User: The target is a J domain-containing protein from Actinopterygii.

Target sequence: MVSEPLYKSKTGYYEILDVVPGATQAQIKTAYYKQSFIYHPDRNAGSDAATVRFSEINEAYTVLGNKALRRKYDRGCG

Starting nanobody, numbered sequentially: EVQLQESGGGLVQAGGSLRLSCAASGRTSSIITMGWFRQAPGKEREFVAEILLSLDLIYYADSVKGRFTISRDNAKNTVYLQMNSLKPEDTAVYYCAALIETTIPRYYWGQGTQVTVSS

Backbone model:
């Protein structure tokens, strides 16, 4: 039984990574690196907004970068 | 893992130019970005310029746009910072920076090279 929390986001994970829902795992990885670079706290002088965004980006990739978790996410979204 | 070696710092008159180099070695296939940050006395380290290597996307801090140019030589795993129209406020230790592919991407830093702009 998988008891992981439902992935809650006010903005969907594909939107967070700026990538289409049909993206390949390679495209998702590339999008993750781009978003990580843009919002990295060390690049943004520790901005609270950038740090929150960076955290959201890492959460999105935890799910979308893993094929099994991505499948569960895609089913839960509908 | 990844080692970064800066060169090209020095003393230069205001209005002058200087070119910094940074060579990466070690596990260079793990590098996501390469770029430059700087730290002036009494201030926090600040972003200057960076290249996202996979897409050749380049970003500059507002304070250096139009004056500084970042470029790279993929064959040498090297990035350059051409600094033109230098001002005394550009005086700082300049650090080469590489964002490295880990579980959560992290910056690795060179030892830094001093740039001093005299009036």
């Amino acid at each position: 039984m998988v008891s992981e929390p439902l992935y809650k986001s006010k903005t969907g994970y594909y939107e967070i990574l700026d990538v289409v829902p049909g993206a390949t795992q390679a495209q998702i990885k590339t999008a993750y690196y781009k978003q990580s670079f843009i919002y990295h706290p060390d690049r943004n002088a520790g901005s609270d907004a950038a740090t929150v965004r960076f955290s959201e980006i890492n959460e999105a990739y935890t799910v979308l970068g893993n094929k099994a978790l991505r499948r569960k996410y895609d089913r839960g979204c509908g | 893992e990844v080692q970064l070696q800066e060169s090209g710092g020095g003393l230069v008159q205001a209005g002058g130019s200087l070119r910094l180099s940074c060579a990466a070695s070690g596990r260079t296939s793990s590098i996501i970005t390469m770029g430059w940050f700087r730290q002036a006395p009494g201030k926090e380290r600040e972003f200057v310029a960076e290249i996202l290597l996979s897409l050749d996307l380049i970003y500059y801090a507002d304070s250096v746009k139009g004056r500084f140019t970042i470029s790279r030589d993929n064959a040498k795993n090297t990035v350059y910072l051409q600094m033109n129209s230098l001002k005394p406020e550009d005086t700082a230790v300049y650090y080469c920076a590489a964002l490295i592919e880990t579980t959560i991407p992290r910056y690795y830093w060179g030892q830094g090279t001093q740039v001093t702009v005299s009036s």

All structures and binding outcomes here are computational estimates, and none has been measured.

The first step is Tyr107Trp, in the binder's CDR3. How does it fare?

Expert: It is predicted to be severely damaging. Tyr107 rests against target His40 and Asp42, whereas tryptophan leaves no reliable binding mode. The larger ring may not fit there, so the starting design remains the template.

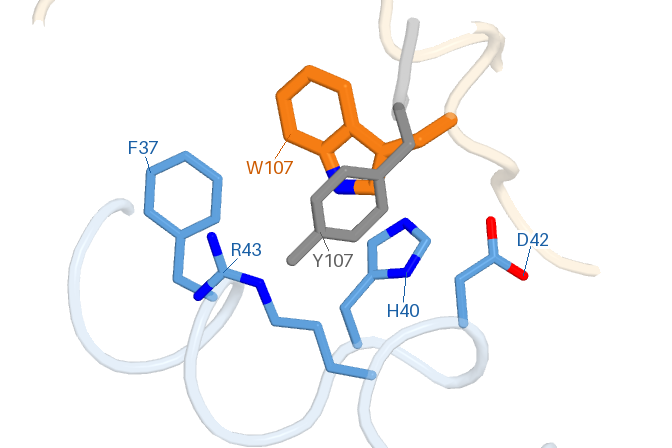
Tyr107Trp near target His40 and Asp42, with the old side chain gray, the new one orange and target residues blue. Dashes in these pictures mark polar contacts in a single prediction; the text counts only contacts that most of the models share.

User: What about Thr33Ser in CDR1, with Thr102Gly and Thr103Leu in CDR3?

Expert: The ranking is essentially unchanged, and the template stays. Serine keeps threonine's contact with target Phe37, while the new CDR3 residues only graze the target around Tyr32. Binder Leu57 loses its packing on target Lys34.

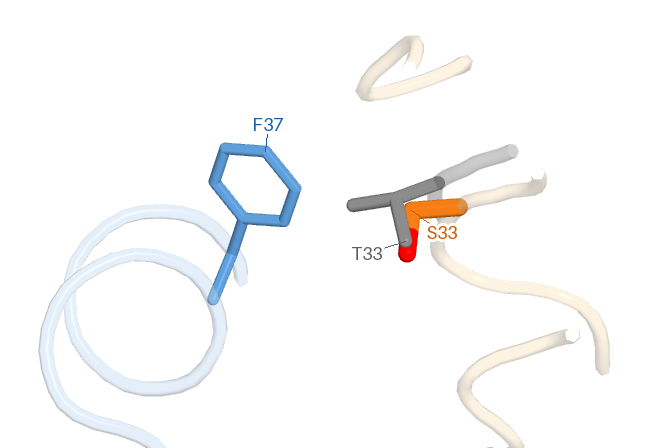
Thr33Ser beside target Phe37.

User: And Glu101Arg, Ile104Tyr and Tyr107Trp, all in CDR3?

Expert: They come out far behind in the prediction, with no dependable complex. In the template, Glu101 pairs with target Lys29 and hydrogen-bonds to target Tyr33, while Ile104 meets target Phe54 and Asn58. Arginine could repel that lysine, but Tyr107Trp is damaging enough alone to account for the result.

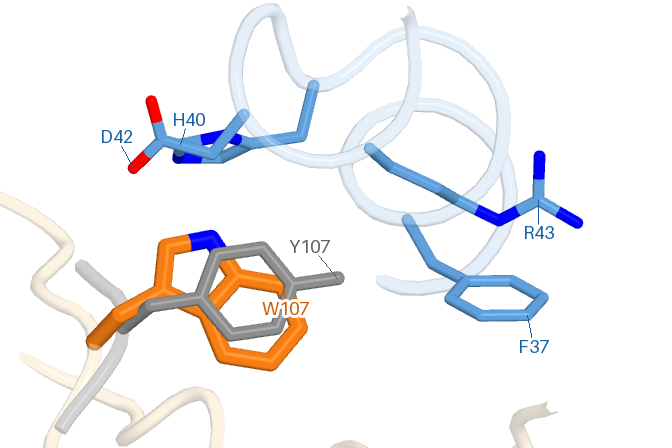
Tyr107Trp laid onto the earlier pose, near target His40 and Asp42.

User: Next is Ser54Ile in CDR2 with Arg106Ala in CDR3.

Expert: This pair is predicted to be advantageous and becomes the template. Serine only brushes target Thr30, but isoleucine packs against both Thr30 and Tyr33, plausibly burying more nonpolar surface. Position 106 skims target His40 either way. The gain comes despite binder Phe47 and Leu57 losing their packing, and this step alone cannot apportion the credit.

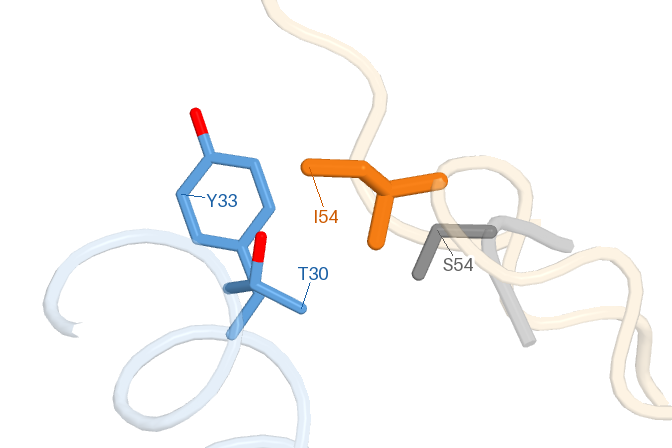
Ser54Ile beside target Thr30 and Tyr33.

User: What does Leu52Glu do in CDR2?

Expert: It ranks much worse, and the binder finds no convincing placement. Leu52 lies against target Tyr33 and Lys34. Although glutamate could in principle pair with lysine, this spot probably needs a well-fitting hydrophobic side chain.

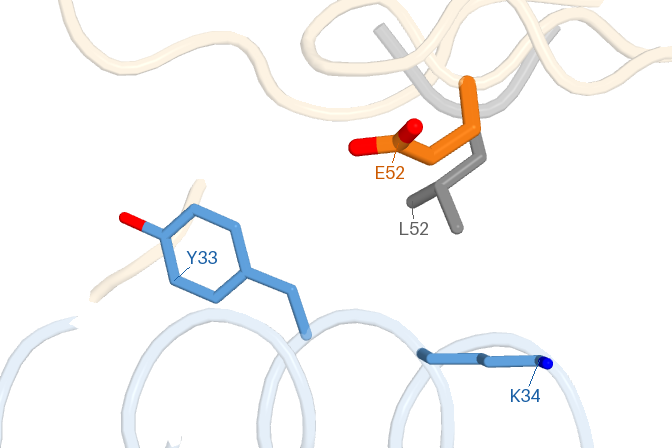
Leu52Glu laid onto the earlier pose, near target Tyr33 and Lys34.

User: Suppose Ile54Ser restores the original residue.

Expert: The reversion comes out behind in the prediction. Serine loses target Tyr33 and hardly reaches Thr30, although binder Phe47 regains target Arg43. Since Ala106 is still present, this isolates a benefit from isoleucine, which stays in the template.

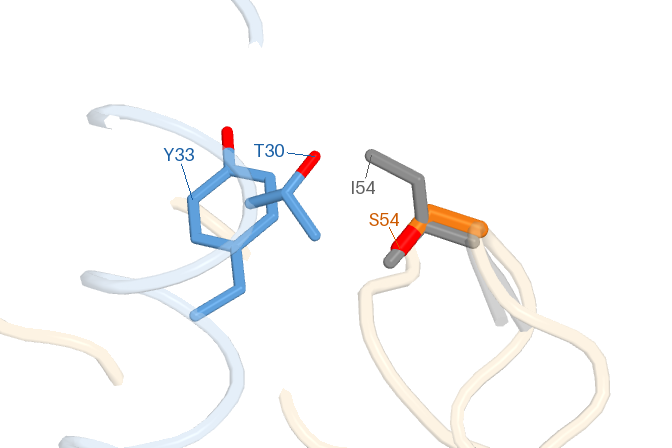
Ile54Ser beside target Thr30 and Tyr33.

User: How about Thr33Leu in CDR1?

Expert: A large setback is predicted, with no trustworthy complex. Threonine and serine both fit against target Phe37, so leucine is probably too bulky for the space.

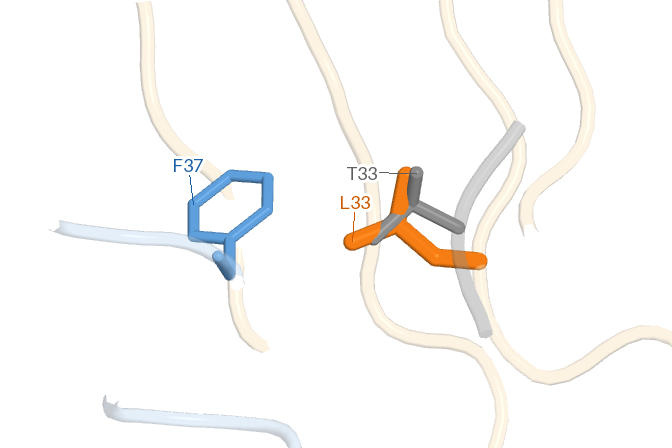
Thr33Leu beside target Phe37.

User: What if Glu50Asp in CDR2 and Glu101Asp in CDR3 shorten the acids?

Expert: Together they are predicted to be tolerated, without displacing the template. Asp101 keeps the hydrogen bond and packing with target Tyr33. Asp50 still meets target Phe37 but loses the salt bridge to Arg43. Binder Leu99 also leaves target Phe37, while framework Phe37 and Phe47 gain contacts with target Asp42 and Arg43, respectively, perhaps compensating.

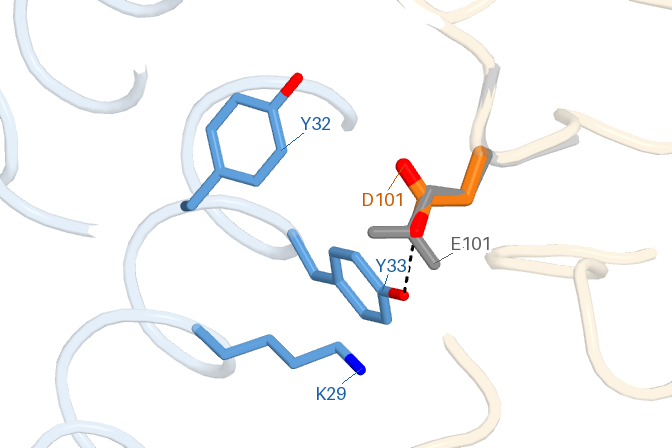
Glu101Asp near target Lys29, Tyr32 and Tyr33.

User: Now Ile32Leu in CDR1, with Ile104Tyr and Tyr107Arg in CDR3?

Expert: The variant ranks far worse and has no credible binding mode. The mutations disturb Ile32 on target Tyr33, Ile104 on target Phe54 and Asn58, and Tyr107 on target His40, Asp42 and Arg43. Arginine might clash electrostatically with Arg43, but no single cause is established.

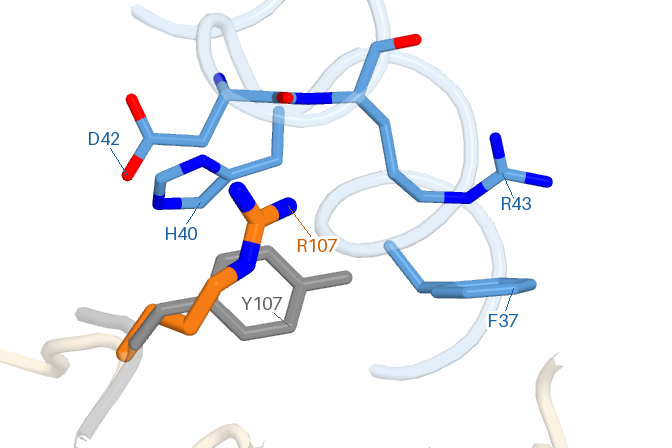
Tyr107Arg laid onto the earlier pose, near target His40, Asp42 and Arg43.

User: What happens with Glu50Asn and Tyr59Met in CDR2, plus Tyr107Leu?

Expert: They are predicted to be heavily damaging, leaving the placement uncertain. Asparagine removes the charge that pairs with target Arg43, and the other mutations remove aromatic rings from target Phe37 and the His40 region. Since the Asp50 variant manages without that salt bridge, the lost rings may matter more.

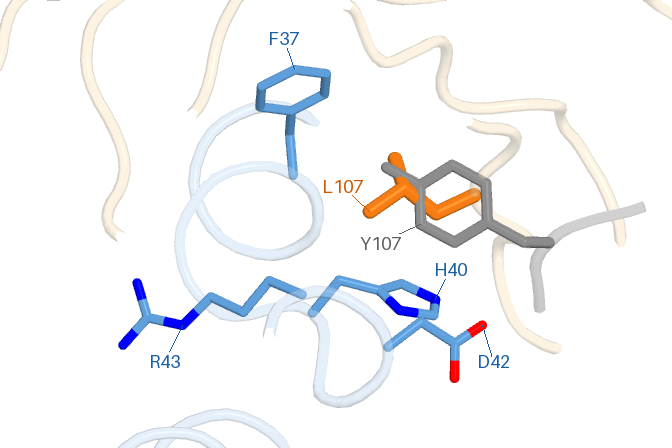
Tyr107Leu near target His40, Asp42 and Arg43.

User: And Leu52Arg with Leu57Met, both in CDR2?

Expert: These fall far behind in the prediction, without a settled complex. Leu57 only grazes target Lys34, whereas Leu52 packs against it and target Tyr33. A positive charge beside that lysine is the likelier problem, though it is not tested alone.

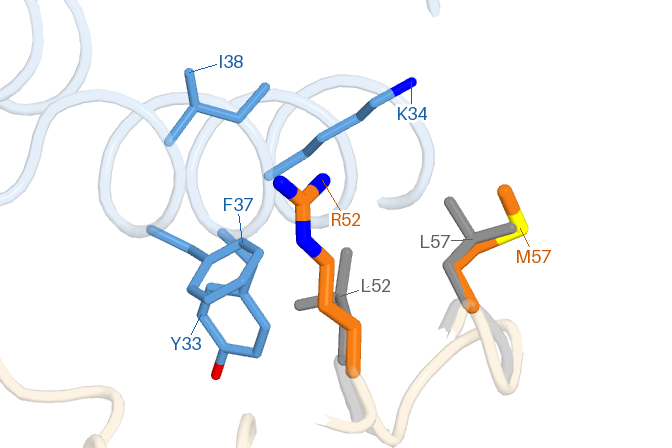
Leu52Arg and Leu57Met laid onto the earlier pose, near target Tyr33, Lys34 and Phe37.

User: How do Leu55Val, Leu57Thr and Tyr59Phe fare in the same loop?

Expert: They rank much worse, and no reliable binding mode emerges. Valine may fall short of target Thr30 and Lys34, which Leu55 covers. Position 57 has little contact to lose, and phenylalanine retains a ring for target Phe37, so the contacts do not fully explain so large a drop.

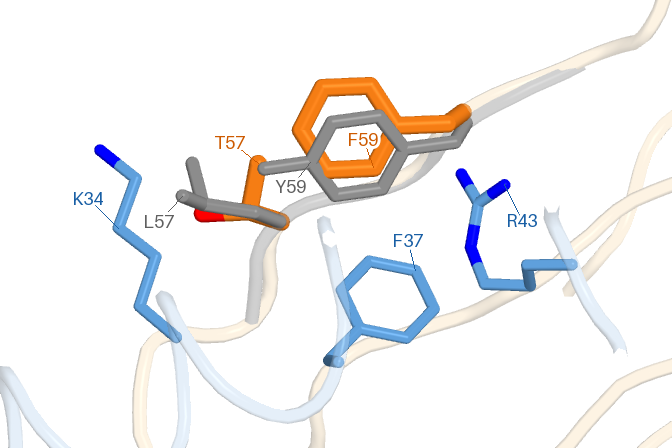
Tyr59Phe and Leu57Thr laid onto the earlier pose, near target Lys34, Phe37 and Arg43.

User: Next come Pro105Arg and Tyr107Trp in CDR3.

Expert: The prediction puts this pair far behind, with no dependable placement. Pro105 sits against target Tyr32 and makes a backbone hydrogen bond to target His40. Replacing it could loosen the loop, but the damaging tryptophan masks any separate effect.

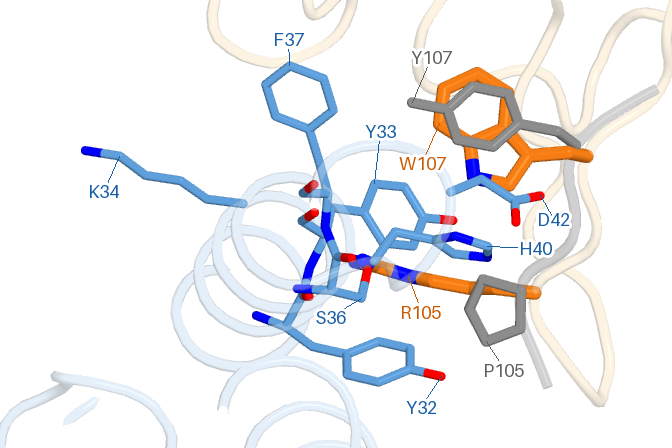
Pro105Arg and Tyr107Trp laid onto the earlier pose, near target Tyr32, Phe37 and His40.

User: What about Leu55Phe, Glu101Leu and Tyr107Ser?

Expert: The combination is predicted to be very damaging and yields no convincing complex. Phenylalanine adds bulk by target Thr30 and Lys34, leucine cannot make Glu101's side-chain hydrogen bond to target Tyr33, and serine removes the ring by target His40. Any of these could contribute.

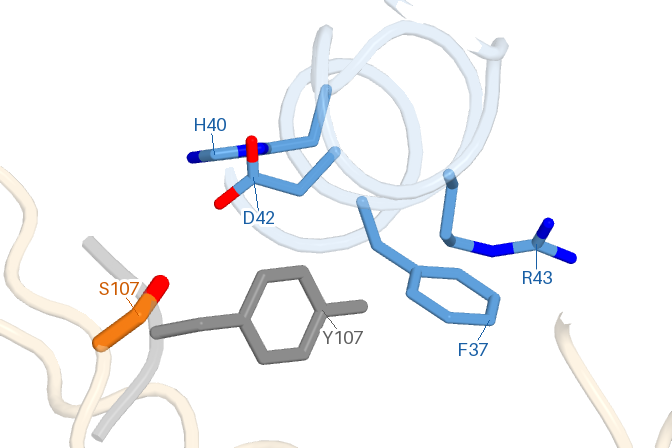
Tyr107Ser laid onto the earlier pose, near target His40, Asp42 and Arg43.

User: How does Ile54Leu compare in CDR2?

Expert: It ranks worse. Leucine keeps target Thr30 but loses Tyr33, which serine also misses. Isoleucine's branch close to the backbone seems better placed to meet that ring, so hydrophobicity alone appears insufficient.

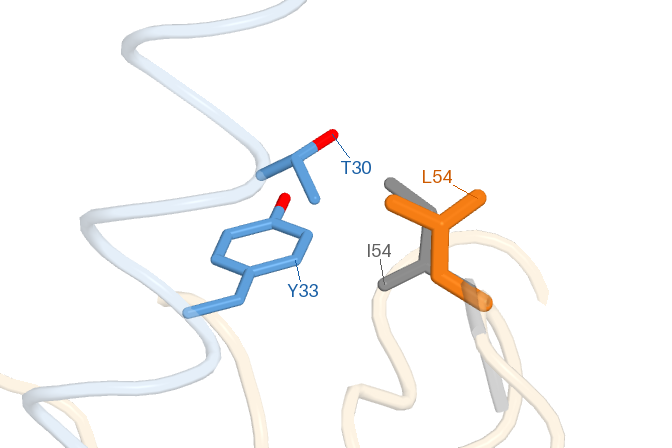
Ile54Leu beside target Thr30 and Tyr33.

User: And Leu57Glu, also in CDR2?

Expert: It comes out ahead in the prediction and joins the template. Where leucine only skims target Lys34, glutamate forms a salt bridge, and binder Phe47 regains target Arg43. Unlike position 52, this peripheral spot can apparently add a charge pair without sacrificing packing.

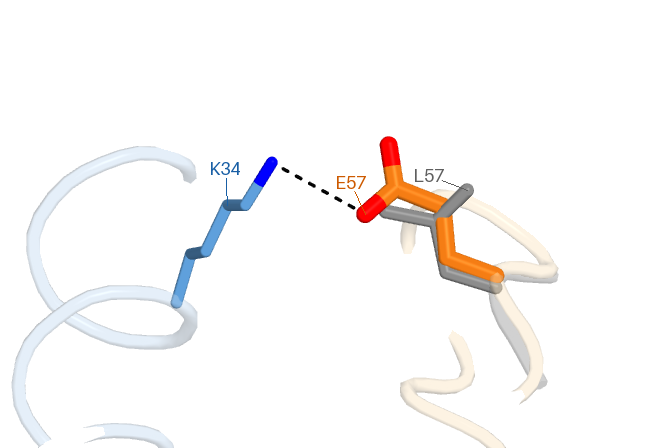
Leu57Glu beside target Lys34.

User: What follows from Glu50Tyr and Ile54Met in CDR2, with Leu99Phe in CDR3?

Expert: They rank far worse, and the complex becomes uncertain. Glu50 and Leu99 both lie against target Phe37, so rings at these positions may crowd it. The salt bridge to target Arg43 is also forfeited, as is isoleucine's shape against target Tyr33. These effects cannot be separated.

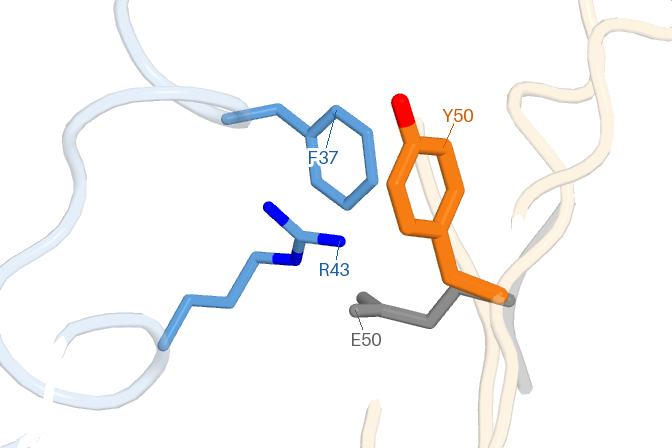
Glu50Tyr laid onto the earlier pose, near target Phe37 and Arg43.

User: What about Thr33Ser with Ile100Val and Thr102Glu in CDR3?

Expert: This set is predicted to be advantageous, and all of it enters the template. Ser33 keeps target Phe37, while positions 100 and 102 make no consistent contact before or after. Binder Leu52 gains target Phe37, Leu55 gains target Lys34, and Pro105 trades target Phe54 for Ser36. The loops may settle differently, but no single mutation can take the credit.

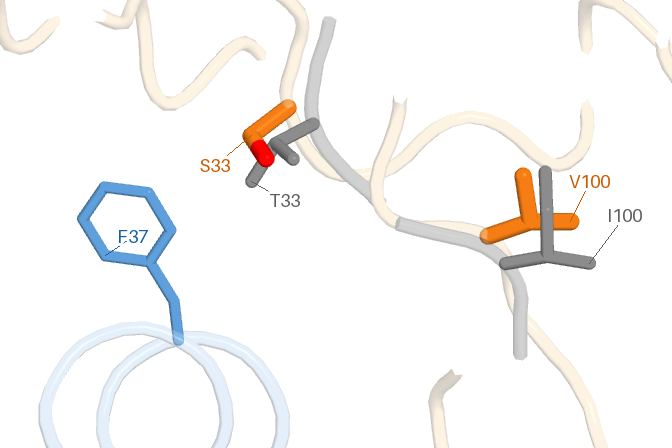
Thr33Ser and Ile100Val, with target Phe37.

User: And Leu52Ile in CDR2?

Expert: It is predicted to be strongly damaging, so Leu52 stays. Isoleucine still meets target Lys34 and Phe37, though framework Trp109 loses target Asp42. These contacts hardly explain the size of the drop, but leucine's exact shape may matter.

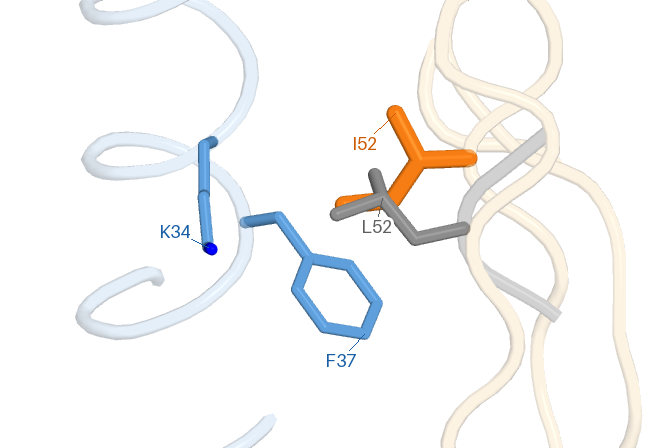
Leu52Ile beside target Lys34 and Phe37.

User: Which design is best overall, and what does this target want?

Expert: The best carries Thr33Ser, Ser54Ile, Leu57Glu, Ile100Val, Thr102Glu and Arg106Ala. It ranks far better than the start, with a confidently predicted interface.

Final sequence: EVQLQESGGGLVQAGGSLRLSCAASGRTSSIISMGWFRQAPGKEREFVAEILLILDEIYYADSVKGRFTISRDNAKNTVYLQMNSLKPEDTAVYYCAALVEETIPAYYWGQGTQVTVSS

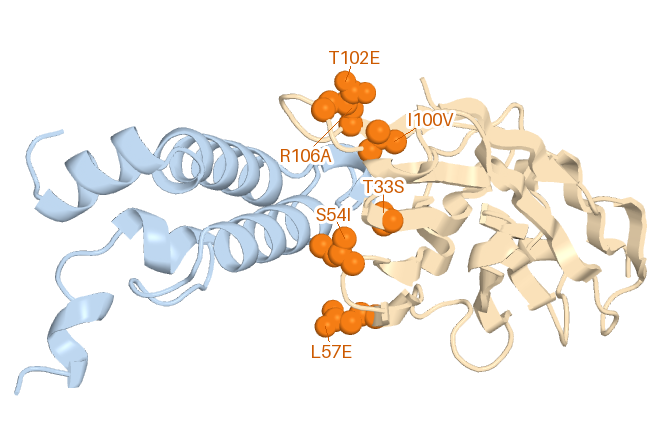
The final complex, with the target pale blue, the binder pale orange and side chains that differ from the start as orange spheres.

The predictions favor close-fitting packing along the target helix bearing Tyr33, Lys34 and Phe37. On the binder, that means leucine at 52, isoleucine at 54 and a small residue at 33. Ile32, Leu55, Tyr59 and Leu99 complete this surface, and Ile104 and Pro105 extend it toward target Phe54 and His40, although none of these is tested alone.

Acidic binder residues suit the polar partners: Glu57 for target Lys34, glutamate or aspartate at 101 for target Tyr33, and Glu50 for target Arg43, though that last salt bridge appears dispensable. Tyrosine is favored at 107, against target His40, Asp42 and Arg43. The predictions argue against extra bulk at 33 or 107, charge at 52, and treating leucine and isoleucine as interchangeable at 52 or 54.